The target is a Spo0E-like sporulation regulatory protein from Oceanobacillus: MTDIIARFEIEKQCYIDCHLRGISAIHRGDYQEMDLCLKDARKSLIAMQNLEIEYKLHKEIKDLAQCATTGIVLQNIVDSIEQNHQQFMRSRI

The starting design is a 64-residue minibinder: DILEKIEELIEIIKAAIAEIEELLKEGSPDALKKIEQNDDVIESAFDKVYKLMKKREKEEEAEQ

Here is the predicted structure of the unmutated complex.
């Protein structure tokens, strides 16, 4: 959960910076750099969208576990999913 | 003039970036969807800048 939020903040800053770099590249007449900045910004946008999906999935699973009246089996399932999520985030980075 | 059109497109890009910054601060449920719409505006504006600069390059070659 916390790693998703931290990664989202990094990608958010990268997205803004990439577009600002693109404007600067226009003023320098460096259109190859402008194109690279556009592509980098799109990668950060996609990363933010993927992180939002992962955040929503984790929140829904935790909400279901909290709504369970007897939670031991459900909590074991949630714990296993959280461990797999951390491996997933490491492999994508 | 081509250069004037390019500067107008840059102002559109700057305005869309400013809106995206505000959407990211709010964190509303649909923020990323609205950001995607603004990103489409930005990408279209950059594409138009690229085409205008290529057009200007051809016009300068024809003058020589």
């Amino acid at each position: 959960m916390t790693d998703i939020i931290a990664r989202f903040e990094i990608e958010k800053q990268c997205y803004i910076d990439c577009h600002l770099r693109g404007i600067s590249a226009i003023h320098r007449g460096d259109y190859q750099e402008m194109d690279l900045c556009l592509k980098d910004a799109r990668k950060s946008l996609i990363a933010m969208q993927n992180l939002e999906i992962e955040y929503k999935l984790h929140k829904e699973i935790k909400d279901l576990a909290q709504c369970a009246t007897t939670g031991i089996v459900l909590q074991n399932i949630v714990d296993s999913i959280e461990q797999n999520h951390q491996q997933f985030m490491r492999s994508r980075i | 003039d081509i250069l004037e059109k390019i500067e107008e497109l840059i102002e559109i890009i700057k305005a869309a970036i400013a809106e995206i910054e505000e959407l990211l601060k709010e964190g509303s449920p649909d923020a990323l969807k609205k950001i995607e719409q603004n990103d489409d505006v930005i990408e279209s504006a950059f594409d138009k800048v690229y085409k205008l600069m290529k057009k200007r390059e051809k016009e300068e070659e024809a003058e020589q």

The site lies along the target's helices. Target Y15 and H19 form a polar center, with L38, R42 and L45 nearby. Target I26, Y31 and M34 make a largely hydrophobic patch at one end, and F8 and M48 sit at the other. The binder lays two helices across this surface. Every structure and binding outcome described here is computed rather than measured.

The first variant makes two swaps in binder helix 2, D39Q and M53Q. D39 hydrogen-bonds to target Y15 and H19, and M53 rests on target Y31. Seemingly, this variant's predicted affinity is far higher than that of the starting design. Q39 keeps those hydrogen bonds and Q53 still meets Y31, but the binder shifts, bringing its I17 onto target I23 and its I35 onto target Y15. A longer, neutral amide may suit the center better than a partly buried charge, though either swap could be responsible. Both are carried forward.

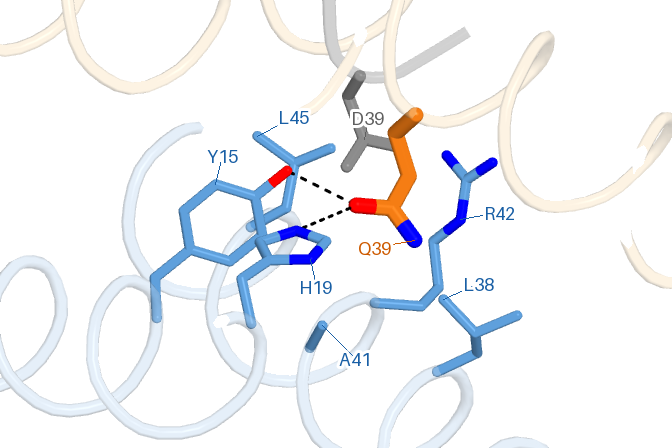
D39Q beside target Y15, H19 and L45, with the old side chain gray, the new one orange and target residues blue. Throughout, dashed lines are the polar contacts of just the one model drawn; only those that persist from model to model count as bonds in the text.

The next variant pairs the reversal Q39D with F46Y. Q39 bonds to target Y15 and H19, while F46, further along helix 2, lies against target Y31, M34, D35 and L38. Think of the pair as a large downgrade to predicted binding, relative to the best design so far. The pose moves, D39 forms a salt bridge with target R42, and Y46 hydrogen-bonds to target H19. These polar contacts may not repay the cost of stripping water from a carboxylate and a hydroxyl.

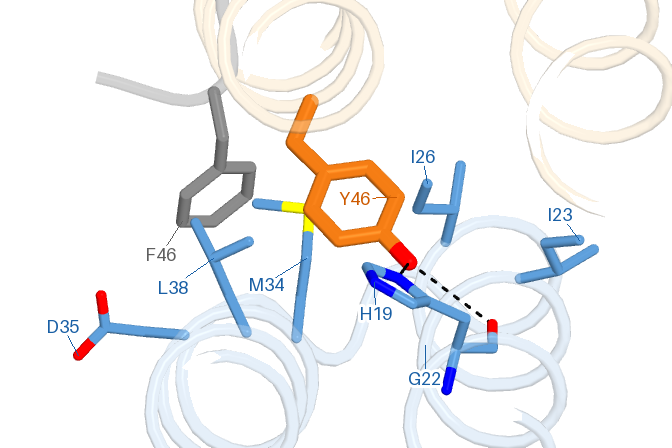
F46Y among target H19, I26, M34 and L38.

F46Y now comes with L32F, early in helix 2. L32 touches target F8, M48, Q49 and E52, and F46 sits by target M34 and L38. Were the binder to take on both, the predicted result would be a large loss of binding. F32 keeps leucine's partners, while Y46 again bonds to target H19, and binder I42 again leaves target L38. The repetition casts suspicion on the tyrosine hydroxyl without isolating it.

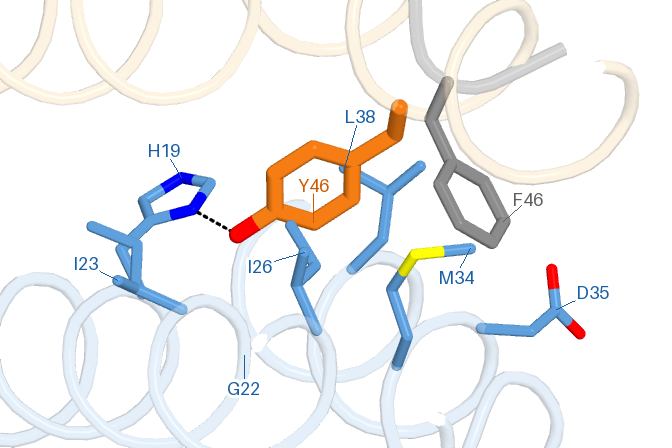
F46Y with target H19, I23, I26 and M34.

F46G and Y50L remove two aromatic rings from helix 2. F46 contacts target Y31, M34, D35 and L38, whereas Y50 only grazes Y31. The likely effect, as modelled, is that binding gets stronger. G46 makes little contact, but L50 settles against target Y31, Q32 and D35. On helix 1, binder I6 and I10 gain target Y31, and binder I13 gains target M34. Removing bulk plausibly lets both helices close in on this patch. This becomes the best design so far.

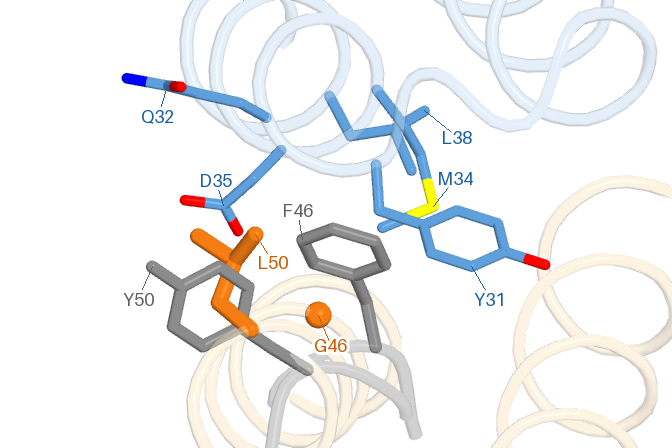
F46G and Y50L near target Y31, Q32, M34 and D35.

K14E and I17F alter helix 1, where K14 brushes target I26 and I17 lies on target H19 and I23. Once they are introduced, the predicted interaction persists essentially unaltered. F17 adds target L20 and E14 skims target H27, while binder I13 loses target M34 and binder I20 loses target H19. Gains and losses may cancel, and neither swap is kept.

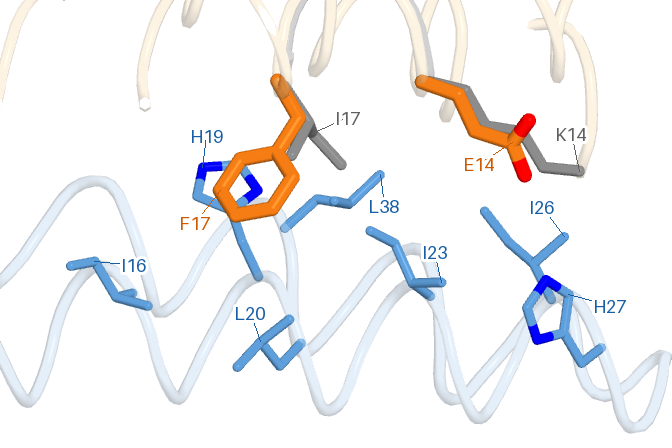
I17F and K14E facing target H19, L20, I23 and H27.

L32R and G46E put charges into helix 2. L32 sits against target F8, M48, Q49 and E52, and G46 is just within reach of target M34 and D35. The variant's computed affinity seems far lower than that of the best design so far. The binder cannot be placed reliably, so there are no new contacts to read. Charge beside either hydrophobic patch could be costly.

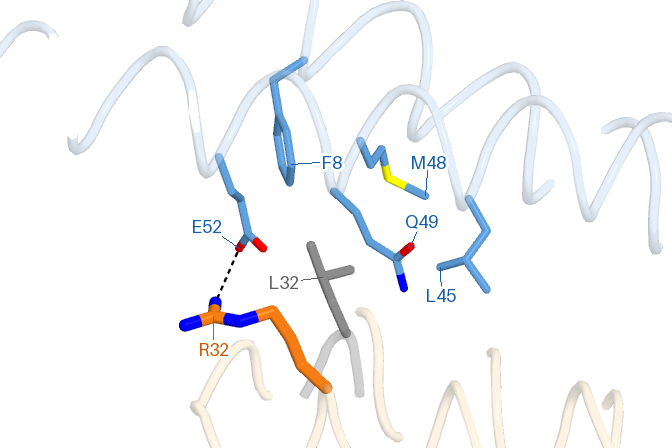
L32R near target F8, M48, Q49 and E52.

Q39R and L50F come next. Q39 now hydrogen-bonds to the backbone of target L38 as well as to Y15 and H19, and L50 covers target Y31, Q32 and D35. Think of these swaps as a severe downgrade to modelled binding. No dependable pose emerges. Arginine cannot accept hydrogen bonds as glutamine does and may repel target R42, while phenylalanine may crowd the Y31 end.

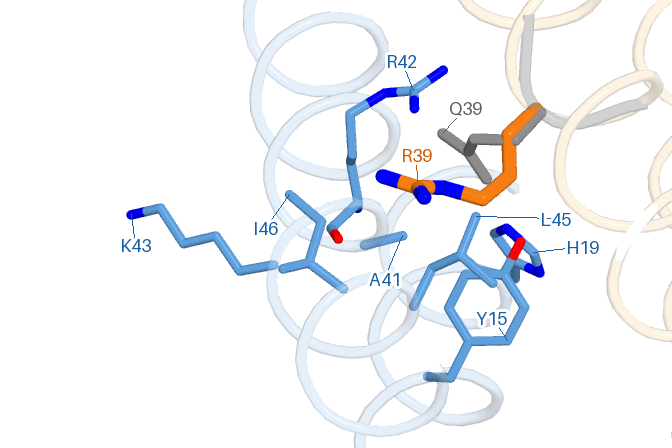
Q39R laid onto the earlier design's pose, by target Y15, H19 and R42.

I17M and E43Y change one residue on each helix. I17 touches target H19 and I23, while E43 lies along target K39 and forms a salt bridge with target R42. Were the binder to adopt them, a large loss of binding would be expected. The binder's placement is uncertain, so the missing negative charge is only a possible explanation.

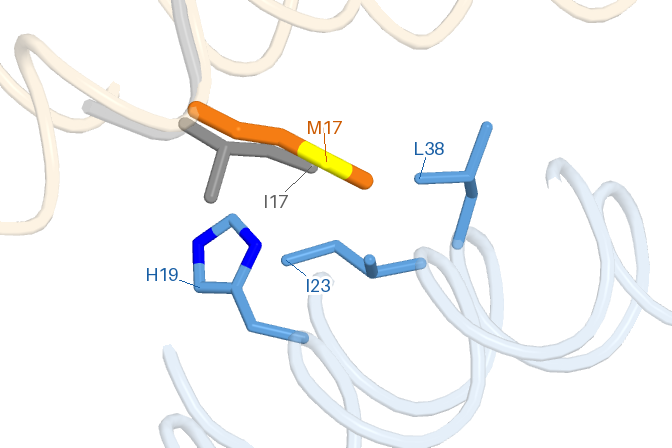
I17M beside target H19, I23 and L38.

Q39K and E43H replace both the amide that bonds to target Y15, H19 and L38 and the acid that pairs with target R42. The likely effect is that predicted binding gets much weaker. No trustworthy arrangement is found. Adding a positive charge and removing a negative one probably suits the surroundings of target K39 and R42 poorly.

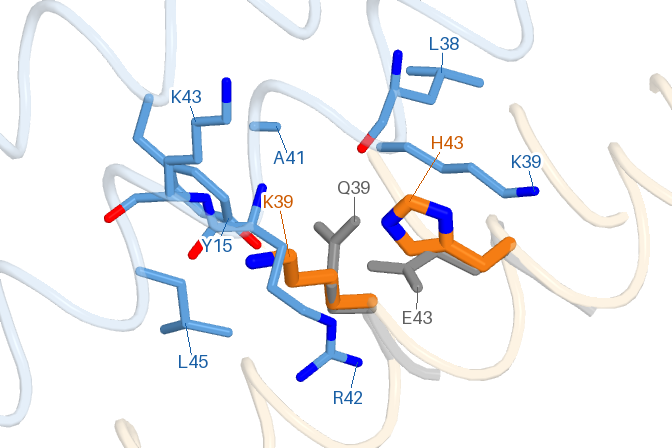
Q39K and E43H laid onto the earlier design's pose, near target Y15, K39 and R42.

L32N and Q39M make a nonpolar position polar and a polar one nonpolar. L32 contacts the target's F8 and M48 end, and Q39 bonds to its Y15 and H19. Once both are in place, the modelled interaction weakens sharply. The pose is unresolved, but methionine cannot reproduce the amide's hydrogen bonds, and asparagine offers little hydrophobic surface. Either could matter.

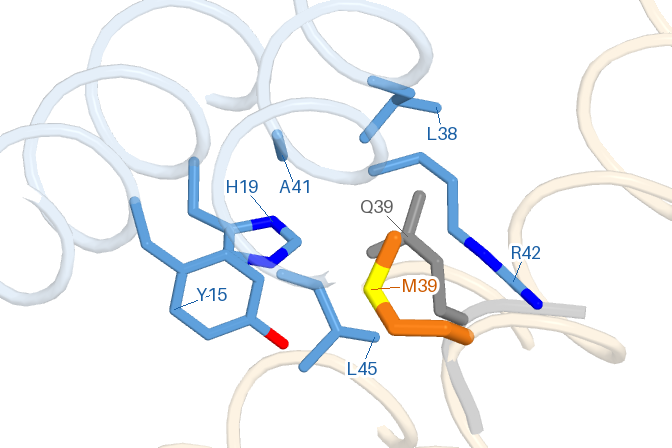
Q39M among target Y15, H19, L38 and L45.

I35A and E36Q are neighbors on helix 2. I35 touches target Y15 and L45, while E36 pairs with target R42, rests on L45 and hydrogen-bonds to Q49. Seemingly, predicted affinity is about the same as for the best design so far. A35 keeps only faint contact, and Q36 retains L45 and Q49 without the salt bridge. That bridge and the isoleucine's bulk appear dispensable, but the swaps are not kept.

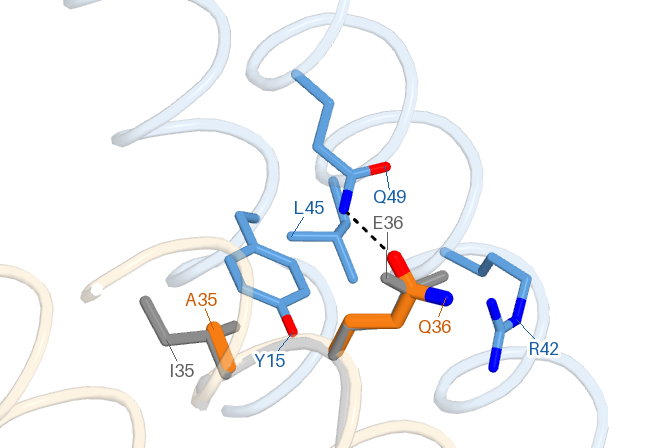
E36Q and I35A with target Y15, R42, L45 and Q49.

I17V shortens the residue lying on target H19 and I23, and E43L replaces the acid paired with target R42. Think of the combination as a major downgrade to expected binding. V17 keeps the same partners, and L43 lies against target L38, K39 and R42. The salt bridge from position 43 is gone, as is one between binder D47 and target K39. Hydrophobic contact seems a poor substitute for charge pairing here, although valine may contribute.

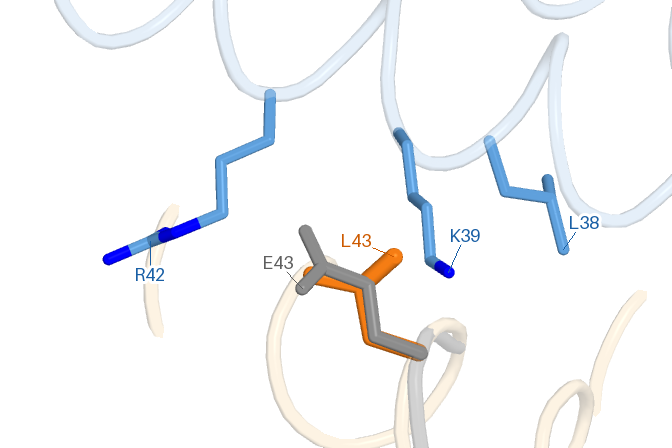
E43L against target L38, K39 and R42.

I17L is combined with Q39M. I17 meets target H19 and I23, and Q39 bonds to target Y15, H19 and L38. Were the binder to take these on, the computed result would be a loss of binding. L17 gives up I23. M39 fits among target Y15, A41, R42 and L45, with a backbone hydrogen bond to R42, and binder E21 picks up target H19. These contacts apparently fail to replace the glutamine network and the lost packing.

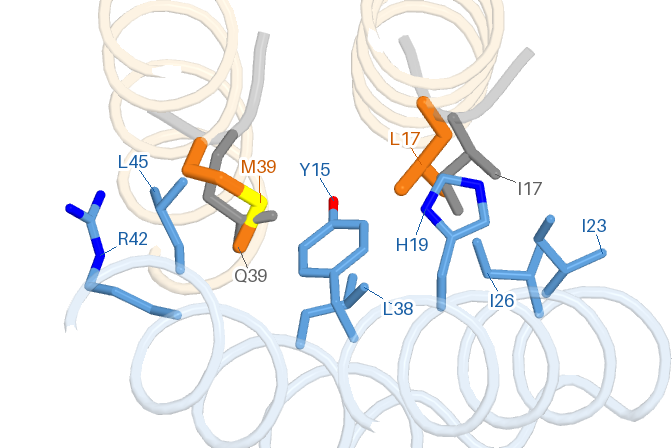
Q39M and I17L near target Y15, H19, I23 and R42.

I35A returns alongside E43Q. I35 rests on target Y15 and L45, and E43 forms its salt bridge with target R42. The likely effect is that binding, as predicted, gets weaker. A35 hardly reaches its partners, and Q43 holds R42 by a hydrogen bond instead. Since I35A is tolerated alongside E36Q, the lost charge at 43 is the more probable cause.

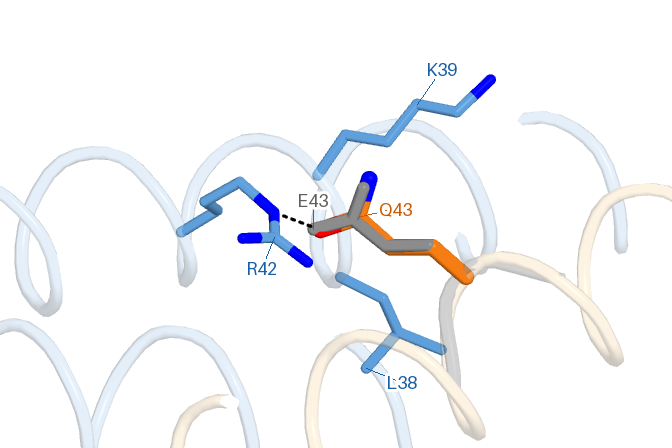
E43Q beside target L38, K39 and R42.

E36G removes the side chain that meets target R42, L45 and Q49, and V49I enlarges a helix 2 residue touching target Y31 and M34. Once they are introduced, the computed interaction stays much as it is. G36 makes only glancing contact and I49 keeps valine's partners, again suggesting that E36 adds little. The best design so far stands.

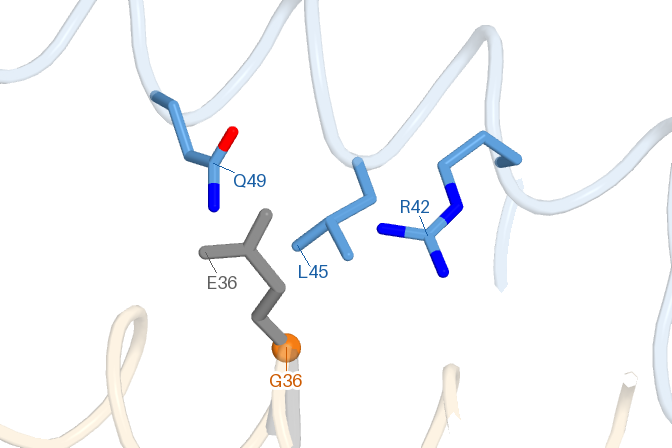
E36G near target R42, L45 and Q49.

I10M and Q39W follow. I10, on helix 1, contacts target I26 and Y31, while Q39 bonds to target Y15, H19 and L38. This variant's modelled affinity appears far lower than that of the best design so far. It has no reliable pose to explain why. Tryptophan may be too large for the center and cannot copy the amide's bonding.

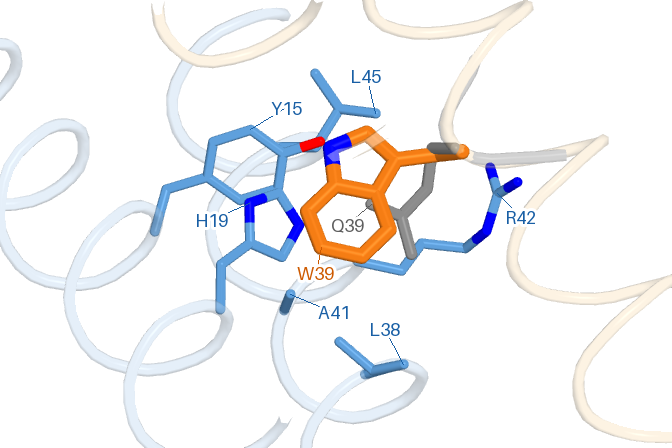
Q39W laid onto the earlier design's pose, among target Y15, H19, L38 and L45.

I20Y and G46N both add bulk. I20, on helix 1, lies against target Y15 and H19, and G46 scarcely reaches target M34 and D35. Think of them as a steep downgrade to predicted binding. Y20 keeps only H19, while N46 bonds to the backbone of target Y31 and touches M34 and L38. Binder I6, I10 and I13 lose target Y31, I26 and M34 respectively, so either larger residue may be displacing helix 1.

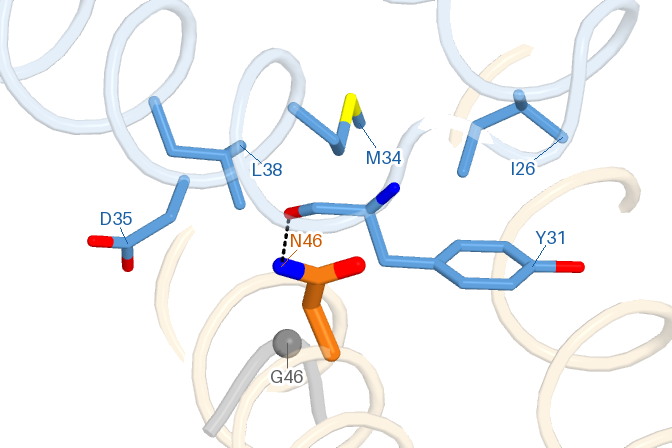
G46N among target Y31, M34, D35 and L38.

K14I and I35V change a residue that grazes target I26 and one that rests on target Y15 and L45. Were the binder to take on both, no real change in binding would be expected. I14 finds no consistent partner, and V35 keeps the contacts of isoleucine. Position 14 seems peripheral and the trim at 35 mild. Neither is carried forward.

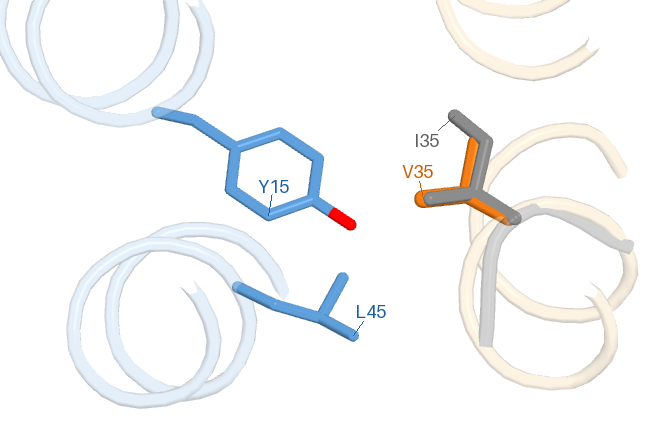
I35V beside target Y15 and L45.

I20V trims the residue on target Y15 and H19, and L32Q replaces the leucine on target F8, M48, Q49 and E52. The likely effect is that modelled binding gets neither appreciably stronger nor weaker. V20 keeps its partners, while binder Q32 only skims target L45, Q49 and E52. Leucine's packing at this end therefore looks nonessential. The swaps are not kept.

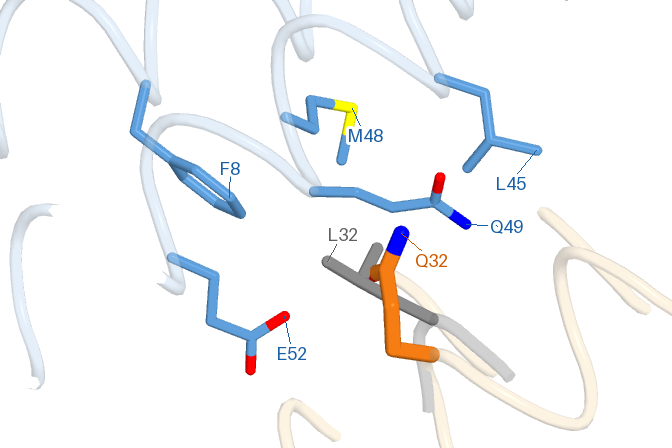
L32Q near target F8, L45, M48, Q49 and E52.

The best design overall carries D39Q, F46G, Y50L and M53Q, and is predicted to bind far better than the start, with a confidently modelled interface: DILEKIEELIEIIKAAIAEIEELLKEGSPDALKKIEQNQDVIESAGDKVLKLQKKREKEEEAEQ

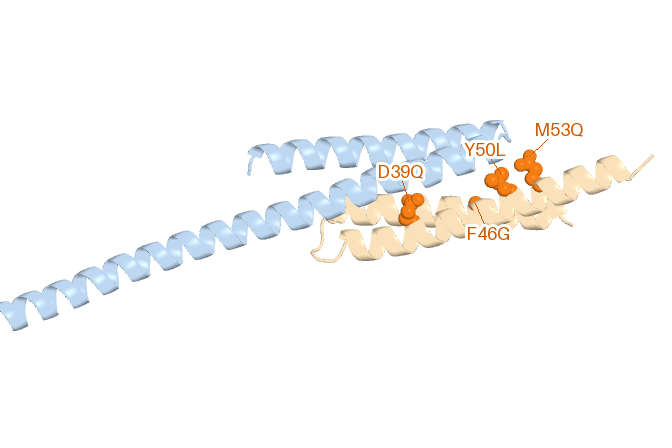
The final complex, with the target pale blue, the binder pale orange and side chains that differ from the start as orange spheres.

Because every variant changes two residues, preferences at single positions remain inferences. At the center, the predictions favor glutamine at binder position 39, bonding to target Y15, H19 and the backbone of L38. Every variant replacing it with a charged or hydrophobic residue fares worse. They also favor glutamate at 43 facing target R42, flanked by binder D40 and D47, which pair with target R42 and K39 respectively.

Around target I26, Y31 and M34, the favored arrangement is glycine at binder 46 with leucine at 50, accompanied by aliphatic residues at 6, 10, 13 and 49. Hydrophobic side chains at binder 17, 20 and 24 cover the target helix from K12 to I23. Binder positions 14, 35 and 36 are more forgiving, and 32 tolerates glutamine. The predictions favor avoiding polar side chains at 46, any loss of the acid at 43 and any replacement of the amide at 39, even when the substitute makes new contacts.